Student: The target is a glyoxalase/bleomycin resistance/dioxygenase family protein from Mycobacteriaceae.

Target sequence: MVLYVPTALLDATAAFYAALLDVEPVTEKHSGGPMHYSVSSGLTGLTIECYPAGDRPATRTRLSFRGTTVRETVARLIAVDVEVKQTGKYRWEALDPAGNTVVLGGSTSYDRLTAPSGLTWADGHPPTRK

Starting minibinder: DYPDNIVSIEFESGGKKYSVNLAIREDGKYIVSVAEIKYEDSFELEKEYTADSKEEARRVFNEAVSVAFEIINQ

In silico complex, binder last:
């Protein structure tokens, strides 16, 4: 997943997603491309790449992350001075340094993936665990 | 906790909302699914992948996220 960010915000944006995914950012350069950051989750294999936008429009998006570790993720973001707003009993919102909206959810969808069926749908059920 | 139980990313563009999900089934197989979310409790499954290993499932999940994100942001 590639995010194009203003060059001045590249380092800060990579650090945000590194904290979000609880990993260290990796500096990369592909043949013929600009230097960029890669942030890879050890838990899911999700890779977020932060590229300098240069003259192109910066990415404008709304991301929602759901999983069993949402409260730990919120705590990590707060610990690195990210402003995290609680917008519901099991929902938090933040802005990445480039102004993208990031939603962190502990909704019923959050808990479905621990169910014995092993499948998660938008209409899933809360897990029975803690 | 289940450390391997990180499980969906959702993204929204152009009035469409998609989720990409990683799950484990009772038989130990991993499922990667891509769905359009129509309403809060309604979805349309577009693609489903089954993997026998966590490493394969993680690669497929990352690829599925990247493809869907590129399409929705075009």
């Amino acid at each position: 997943m590639v995010l194009y960010v203003p060059t001045a915000l590249l380092d800060a944006t990579a650090a945000f997603y590194a904290a979000l995914l609880d990993v260290e950012p990796v500096t990369e350069k592909h043949s013929g491309g600009p230097m960029h950051y890669s942030v890879s989750s050890g838990l899911t294999g999700l890779t977020i790449e932060c590229y300098p936008a240069g003259d192109r429009p910066a990415t404008r998006t709304r991301l929602s992350f759901r999983g069993t570790t949402v409260r730990e993720t919120v705590a990590r973001l707060i610990a690195v001075d990210v402003e995290v707003k609680q917008t519901g009993k099991y929902r938090w919102e933040a802005l990445d340094p480039a102004g993208n909206t990031v939603v962190l959810g502990g909704s019923t969808s959050y808990d479905r993936l621990t169910a014995p069926s092993g499948l998660t749908w938008a209409d899933g059920h809360p897990p029975t665990r803690k | 906790d289940y450390p391997d139980n990180i499980v969906s990313i959702e993204f929204e563009s152009g009035g469409k909302k998609y989720s990409v999900n990683l799950a484990i089934r009772e038989d130990g197989k991993y499922i990667v699914s891509v769905a359009e979310i129509k309403y809060e409790d309604s979805f349309e499954l577009e693609k489903e992948y089954t993997a026998d290993s966590k490493e394969e499932a993680r690669r497929v999940f990352n690829e599925a996220v990247s493809v869907a994100f590129e399409i929705i942001n075009q």

Tutor: Every structure and outcome here is a computed prediction, with nothing measured.

Student: How does predicted affinity change with A23V?

Tutor: It holds steady. Ala23, on the binder's second strand, only grazes the target's Leu119. The binder's pose shifts, and the larger valine finds no lasting partner. The starting design remains the current lead.

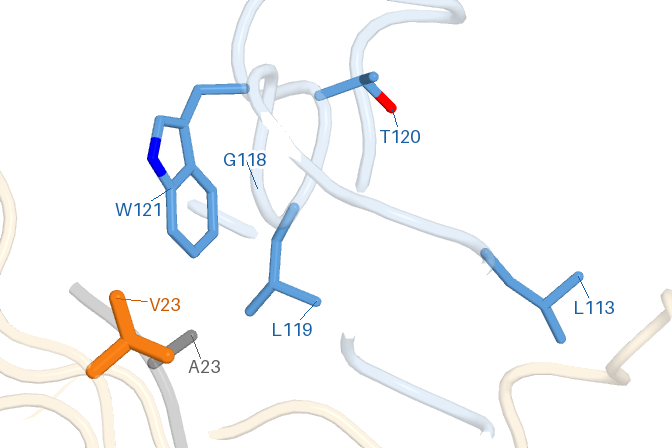
A23V near target Leu119 and Trp121, with the old side chain gray, the new one orange and target residues blue. Here and below, any dashes link polar atoms that lie close in one sampled model; only those that persist from model to model count as bonds in the text.

Student: Would you estimate that D4E strengthens, weakens or preserves binding?

Tutor: Preserves it, by this estimate. Asp4, on the first strand, brushes target Leu43, while the longer glutamate holds on to nothing. In the shifted pose, binder Phe11 meets target Met1 and binder Leu22 meets target Thr44, without a net benefit. We keep the current lead.

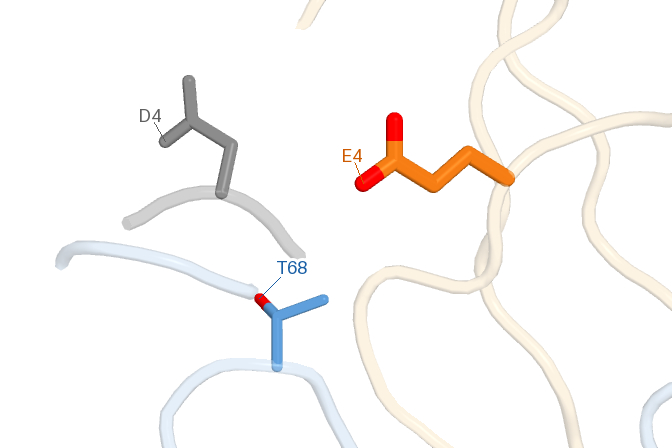
D4E near target Thr68, with the old binder laid onto the new pose.

Student: Is predicted binding lower or higher after P3F and E26G?

Tutor: Neither; essentially the same. Both are loop positions without a steady target contact before or after, so neither edit is kept.

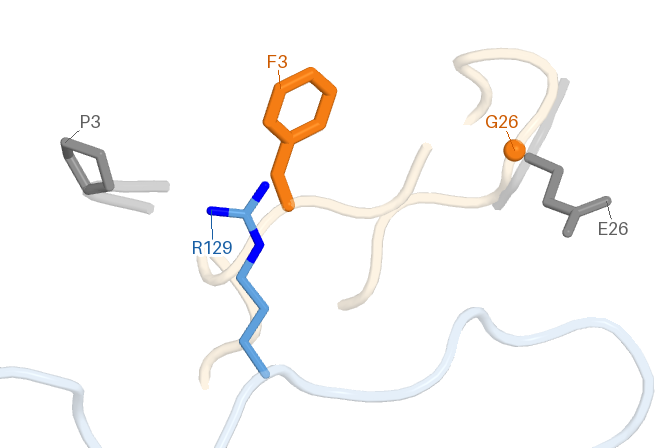
P3F and E26G with target Arg129, the old binder overlaid on the new pose.

Student: Imagine the current lead with only N5L and R58Q changed. How would its affinity compare?

Tutor: Predicted affinity is far higher. On the first strand, Asn5 has no stable partner, whereas leucine lies against target Arg66, whose long hydrocarbon stem can suit a nonpolar neighbor. On the helix, Gln58 keeps the arginine's contacts with target Thr44 and Gly45 and its hydrogen bond to the Gly42 backbone, and also bonds to the Leu43 backbone. Either edit could be responsible, and both enter the current lead.

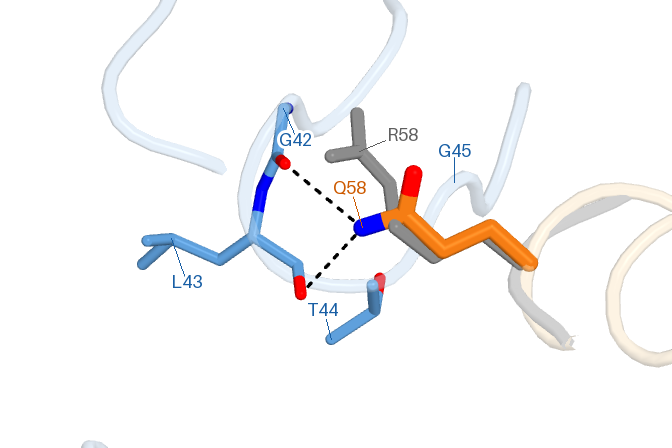
R58Q beside target Gly42, Leu43, Thr44 and Gly45, the old binder overlaid on the new pose.

Student: What happens to predicted affinity with E10R and S66L?

Tutor: It falls. Binder position 10 keeps its backbone pairing with target Ser64, but arginine brings a positive charge close to target Arg66. On the helix, Ser66 hydrogen-bonds to the backbone of target Met1; leucine's side chain cannot, and merely skims Met1 and Val2. Repulsion and the lost bond are both plausible causes, and we discard the pair.

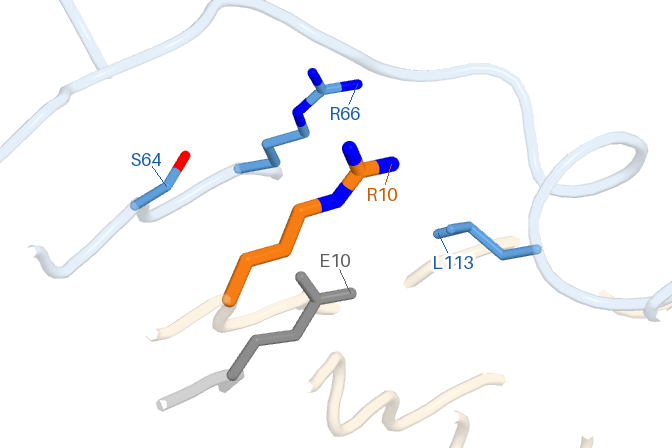
E10R near target Ser64, Arg66 and Leu113.

Student: What is your estimate for L5N with I9W?

Tutor: They weaken binding greatly, by this estimate, and no reliable complex emerges. Asn5 gives up the leucine that meets target Arg66. Ile9, on the same strand, nestles against target Met1 and Phe65, where tryptophan may be too bulky. The starting design docks with Asn5, which casts suspicion on the tryptophan without proving it. Neither stays.

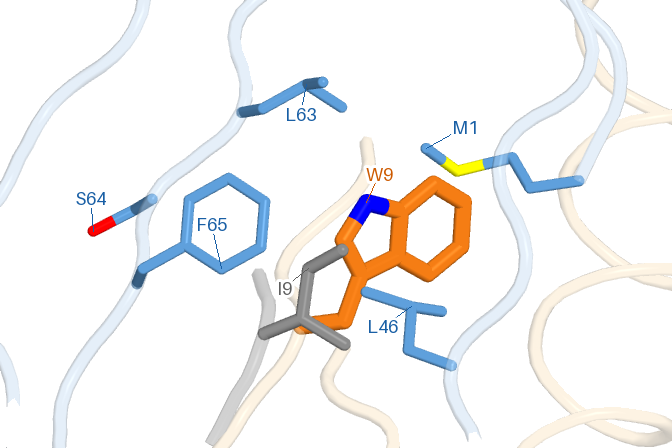
I9W among target Met1, Leu46, Leu63 and Phe65, the variant laid onto the earlier pose.

Student: Do S42Y and F69L leave predicted binding lower or higher?

Tutor: Much lower, with no trustworthy placement of the binder. Ser42, on the fourth strand, has no steady target contact, but Phe69 on the helix rests against target Met1, Leu3 and Thr61. Leucine may fill that space less well than a broad ring, though the tyrosine could also contribute. The current lead stands.

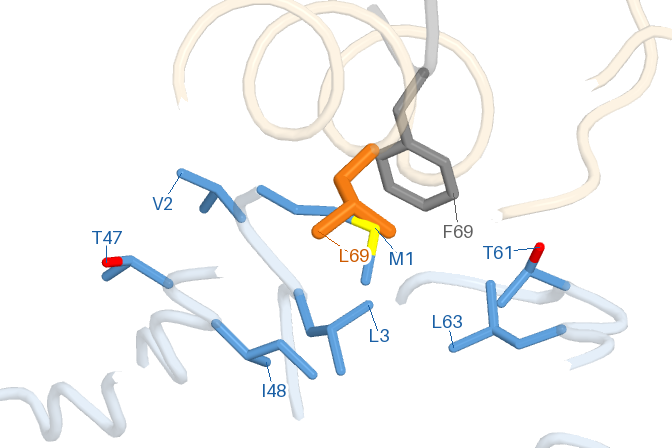
F69L near target Met1, Leu3 and Thr61, the variant laid onto the earlier pose.

Student: Suppose a design differs from the current lead only by L5A and D41E. How does it compare?

Tutor: Its predicted affinity is lower. Alanine loses Leu5's contact with target Arg66, while binder position 41, on the fourth strand, stays unengaged. A new backbone pairing between binder Glu12 and target Arg62 is not enough to compensate. Losing the leucine seems the likelier cause, and both edits are dropped.

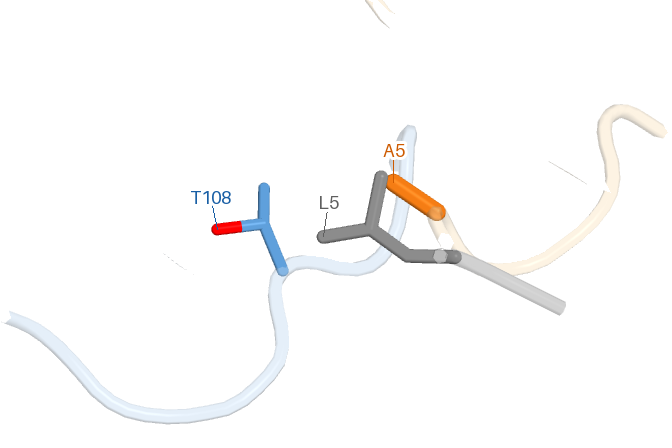
L5A with target Thr108, the old binder overlaid on the new pose.

Student: Describe the change in predicted affinity from V7L.

Tutor: It rises. Val7, on the first strand, touches target Thr44. Leucine keeps that contact and, with a shift in pose, reaches Phe65 too. This edit comes alone, so it earns the credit, probably because the longer side chain covers more nonpolar surface. Leu7 joins the current lead.

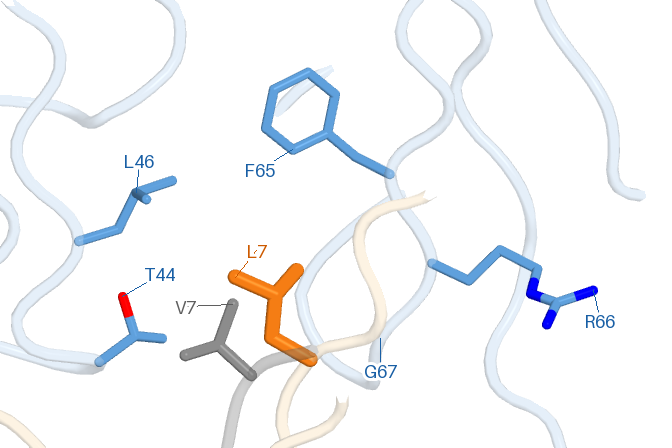
V7L beside target Thr44, Leu46 and Phe65.

Student: Do E12F, I31A, L45A and F69I together strengthen, weaken or preserve binding?

Tutor: They weaken it sharply, by this estimate, leaving no dependable pose. In the current lead, Glu12 lightly touches target Thr61 and Arg62, Ile31 leans on target Tyr110, and Leu45 has no steady target partner. Trimming the latter two strand residues to alanine might loosen the binder's own fold. The ring at binder position 69 is also gone again, suggesting that it matters, but the blame cannot be divided. None is kept.

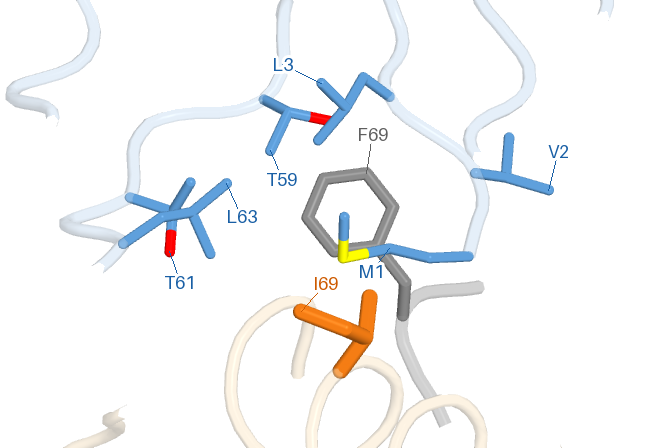
F69I near target Met1, Leu3, Thr59 and Thr61.

Student: Is predicted binding lower or higher after Y2F, L22Y, S33R and K38H?

Tutor: Higher. The loop residue at binder position 2 moves from target Asp111 to Thr114 and Ala115. Tyr22 touches target Thr44 as leucine does, and position 38 stays out of contact. On the third strand, Ser33's hydrogen bond to target Tyr110 gives way to an arginine that lies along Leu113 and Pro116 and bonds to the Thr114 backbone. That reach may help, though no edit is isolated. All four enter the current lead.

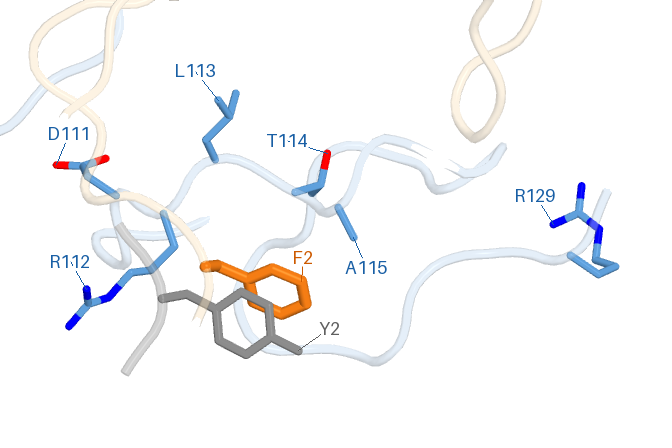
Y2F near target Asp111, Thr114 and Ala115.

Student: Picture the current lead with just S8I and F11M. How would its affinity compare?

Tutor: It is predicted to be higher. Ile8 retains serine's backbone pairing with target Arg66 and adds side-chain contact with Arg66, Tyr110 and Asp111. Along the same strand, Met11 keeps phenylalanine's contact with target Leu63 but lets go of Met1. Binder Arg33 also gains a bond to the target's Ala115 backbone. Isoleucine's extra packing is an appealing explanation, though unproven, and both edits carry forward.

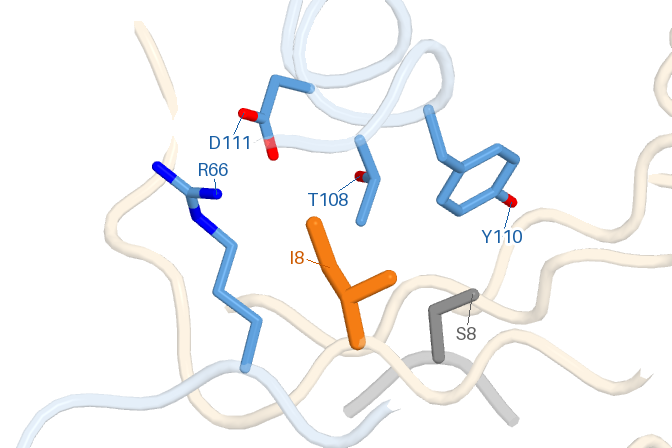
S8I beside target Arg66, Tyr110 and Asp111.

Student: How does predicted affinity respond to M11R and I37R?

Tutor: It falls. Arg11 leaves target Leu63 and only brushes Arg60, Thr61 and Arg62, an unwelcoming stretch for a positive charge. On the third strand, position 37 loses its faint contact with target Ser109. The first strand also slips: binder Ile8 pairs with target Ser64 instead of Arg66, and binder Ile9 loses target Met1. A nonpolar residue at 11 may help keep that strand aligned. We keep the current lead.

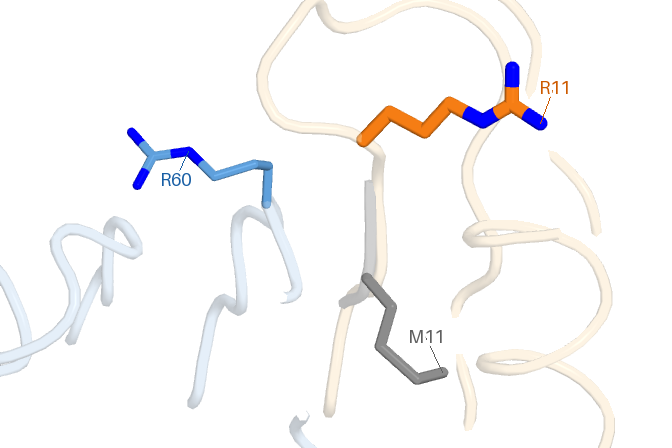
M11R near target Arg60, the old binder overlaid on the new pose.

Student: What is your best estimate for H38W with S42D?

Tutor: They preserve binding, by this estimate. Trp38 reaches target Arg129, where histidine has no partner, while Asp42 loses serine's slight contact with target Arg112. A new contact need not bring a gain, and neither edit is adopted.

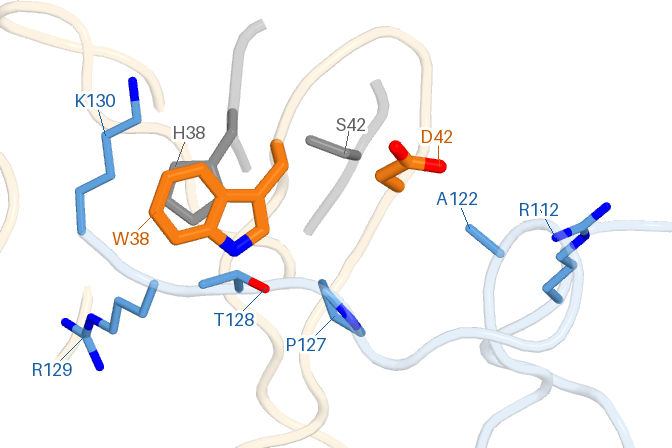
S42D and H38W near target Arg112 and Arg129.

Student: After I6E and R25G, is predicted binding lower or higher?

Tutor: Far lower. Ile6, on the first strand, skims target Thr44, Arg66 and Gly67; glutamate skims Arg66, Gly67 and Asp111. Position 25, on the second strand, has no steady contact either way. Elsewhere, binder Ile9 loses target Met1, and binder Arg33 its bond to target Ala115. The light contacts at the edited sites hardly explain such a drop, though glutamate and glycine both favor strands less than the residues they replace. Both are discarded.

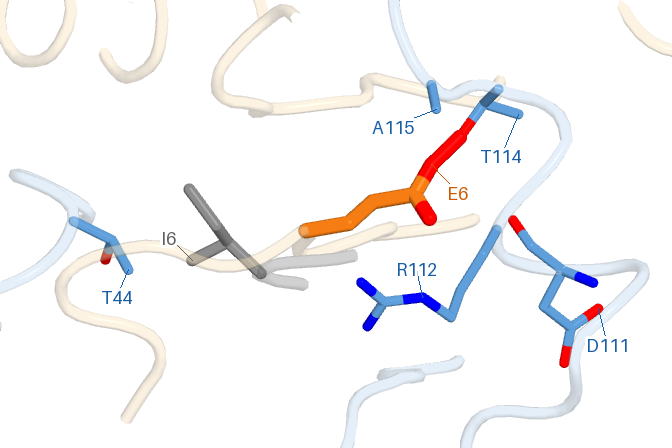
I6E near target Thr44 and Asp111.

Student: How would a design differing only by Y22W and F43I compare with the current lead?

Tutor: Its predicted affinity is lower. Trp22 keeps target Thr44, bonds to its backbone and reaches Gly45. On the fourth strand, Phe43 lies against target Arg112 and Leu113, while isoleucine trades Arg112 for Tyr110. Despite some new packing elsewhere, binder Gln58 loses target Gly42 and Thr44, and binder Arg33 its bond to target Ala115. Tryptophan may crowd the glutamine, or the missing ring at 43 may matter. Neither edit stays.

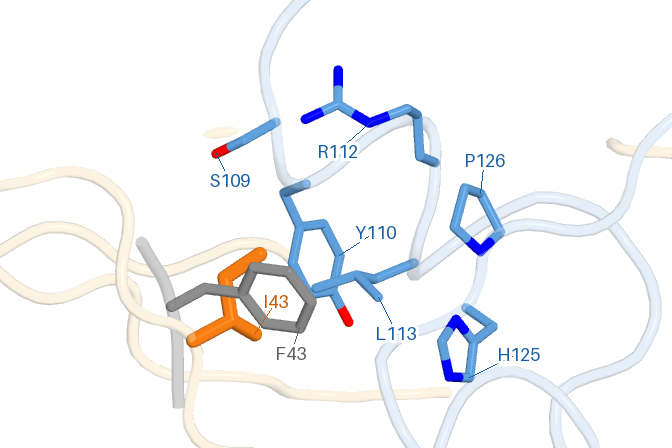
F43I near target Tyr110, Arg112 and Leu113.

Student: Describe what T50I does to predicted affinity.

Tutor: It holds steady. This fourth-strand position sits away from the target with either side chain, and we keep threonine.

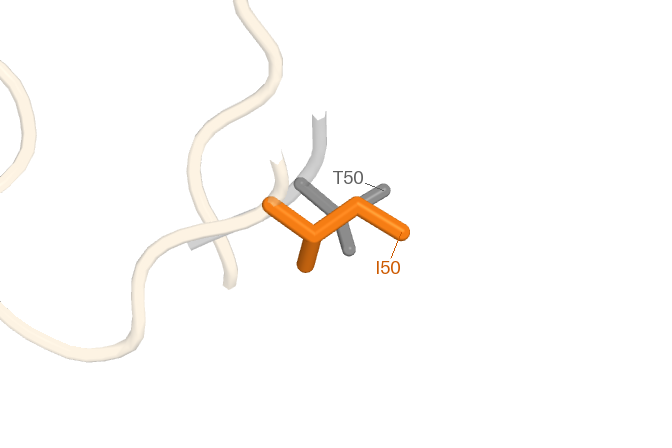
T50I, with no target residue close enough to draw.

Student: Would you expect F2M to strengthen, weaken or preserve binding?

Tutor: Preserve it, by this estimate. Phe2 rests on target Ala115 and Pro116, and methionine settles against Thr114 instead. The ring appears dispensable here, but the current lead is unchanged.

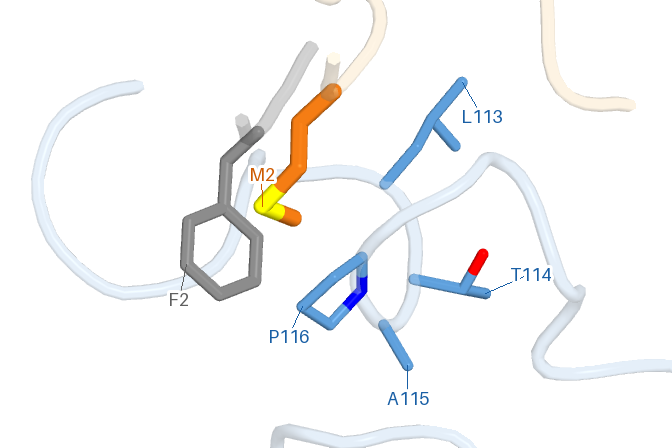
F2M beside target Thr114, Ala115 and Pro116.

Student: And is predicted binding lower or higher with D1N and F2L?

Tutor: Essentially the same. Asn1 loses aspartate's glancing contact with target Pro116, and Leu2 only grazes target Ala115, while binder Leu5 picks up target Tyr110. The tip of this loop seems tolerant, and neither edit is kept.

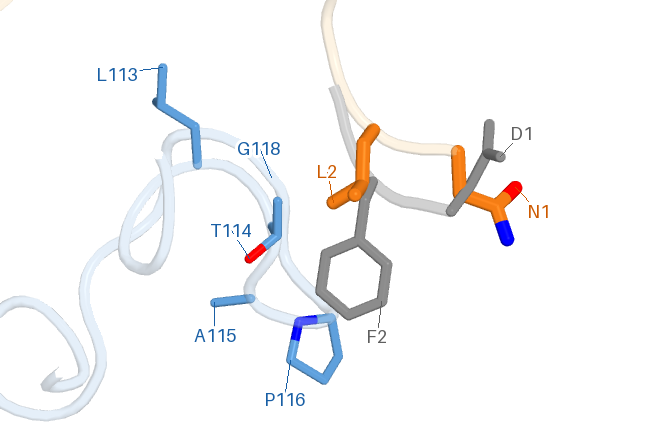
F2L and D1N near target Ala115 and Pro116.

Student: Which design comes out best overall?

Tutor: The current lead, carrying Y2F, N5L, V7L, S8I, F11M, L22Y, S33R, K38H and R58Q. It is predicted to bind far better than the starting design, with a confidently modelled interface.

Final sequence: DFPDLILIIEMESGGKKYSVNYAIREDGKYIVRVAEIHYEDSFELEKEYTADSKEEAQRVFNEAVSVAFEIINQ

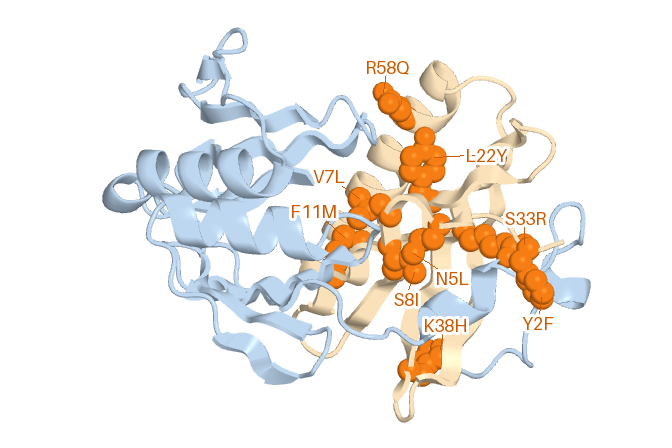
The final complex, with the target pale blue, the binder pale orange and side chains that differ from the start as orange spheres.

Student: What does this target want from a binder?

Tutor: The predictions favor a strand paired edge to edge with the target's own, the backbones of binder Ile8, Glu10 and Glu12 bonding to target Arg66, Ser64 and Arg62. Along it they favor moderately sized nonpolar side chains: Leu5 and Ile8 against target Arg66, Leu7 by Thr44, Ile9 against Met1 and Phe65, and Met11 on Leu63.

On the binder's helix, they favor polar Gln58, Asn62 and Ser66 bonding to the target backbone at Gly42 and Leu43, Thr47 and Met1, respectively. Nonpolar Val65 covers target Met1 and Leu46, and aromatic Phe69 sits by Met1, Leu3 and Thr61. At the target's Arg112 to Ala115 stretch, binder Arg33 supplies long-reaching hydrogen bonds and Phe43 a broad packing surface.

They disfavor designs with arginine at binder position 10 or 11 near the target's arginines, tryptophan at 9 or 22, glutamate at 6, or smaller replacements for Leu5, Phe43 or Phe69. Each of those changes comes with other edits, so these warnings remain inferences; only Leu7 shows its predicted benefit alone.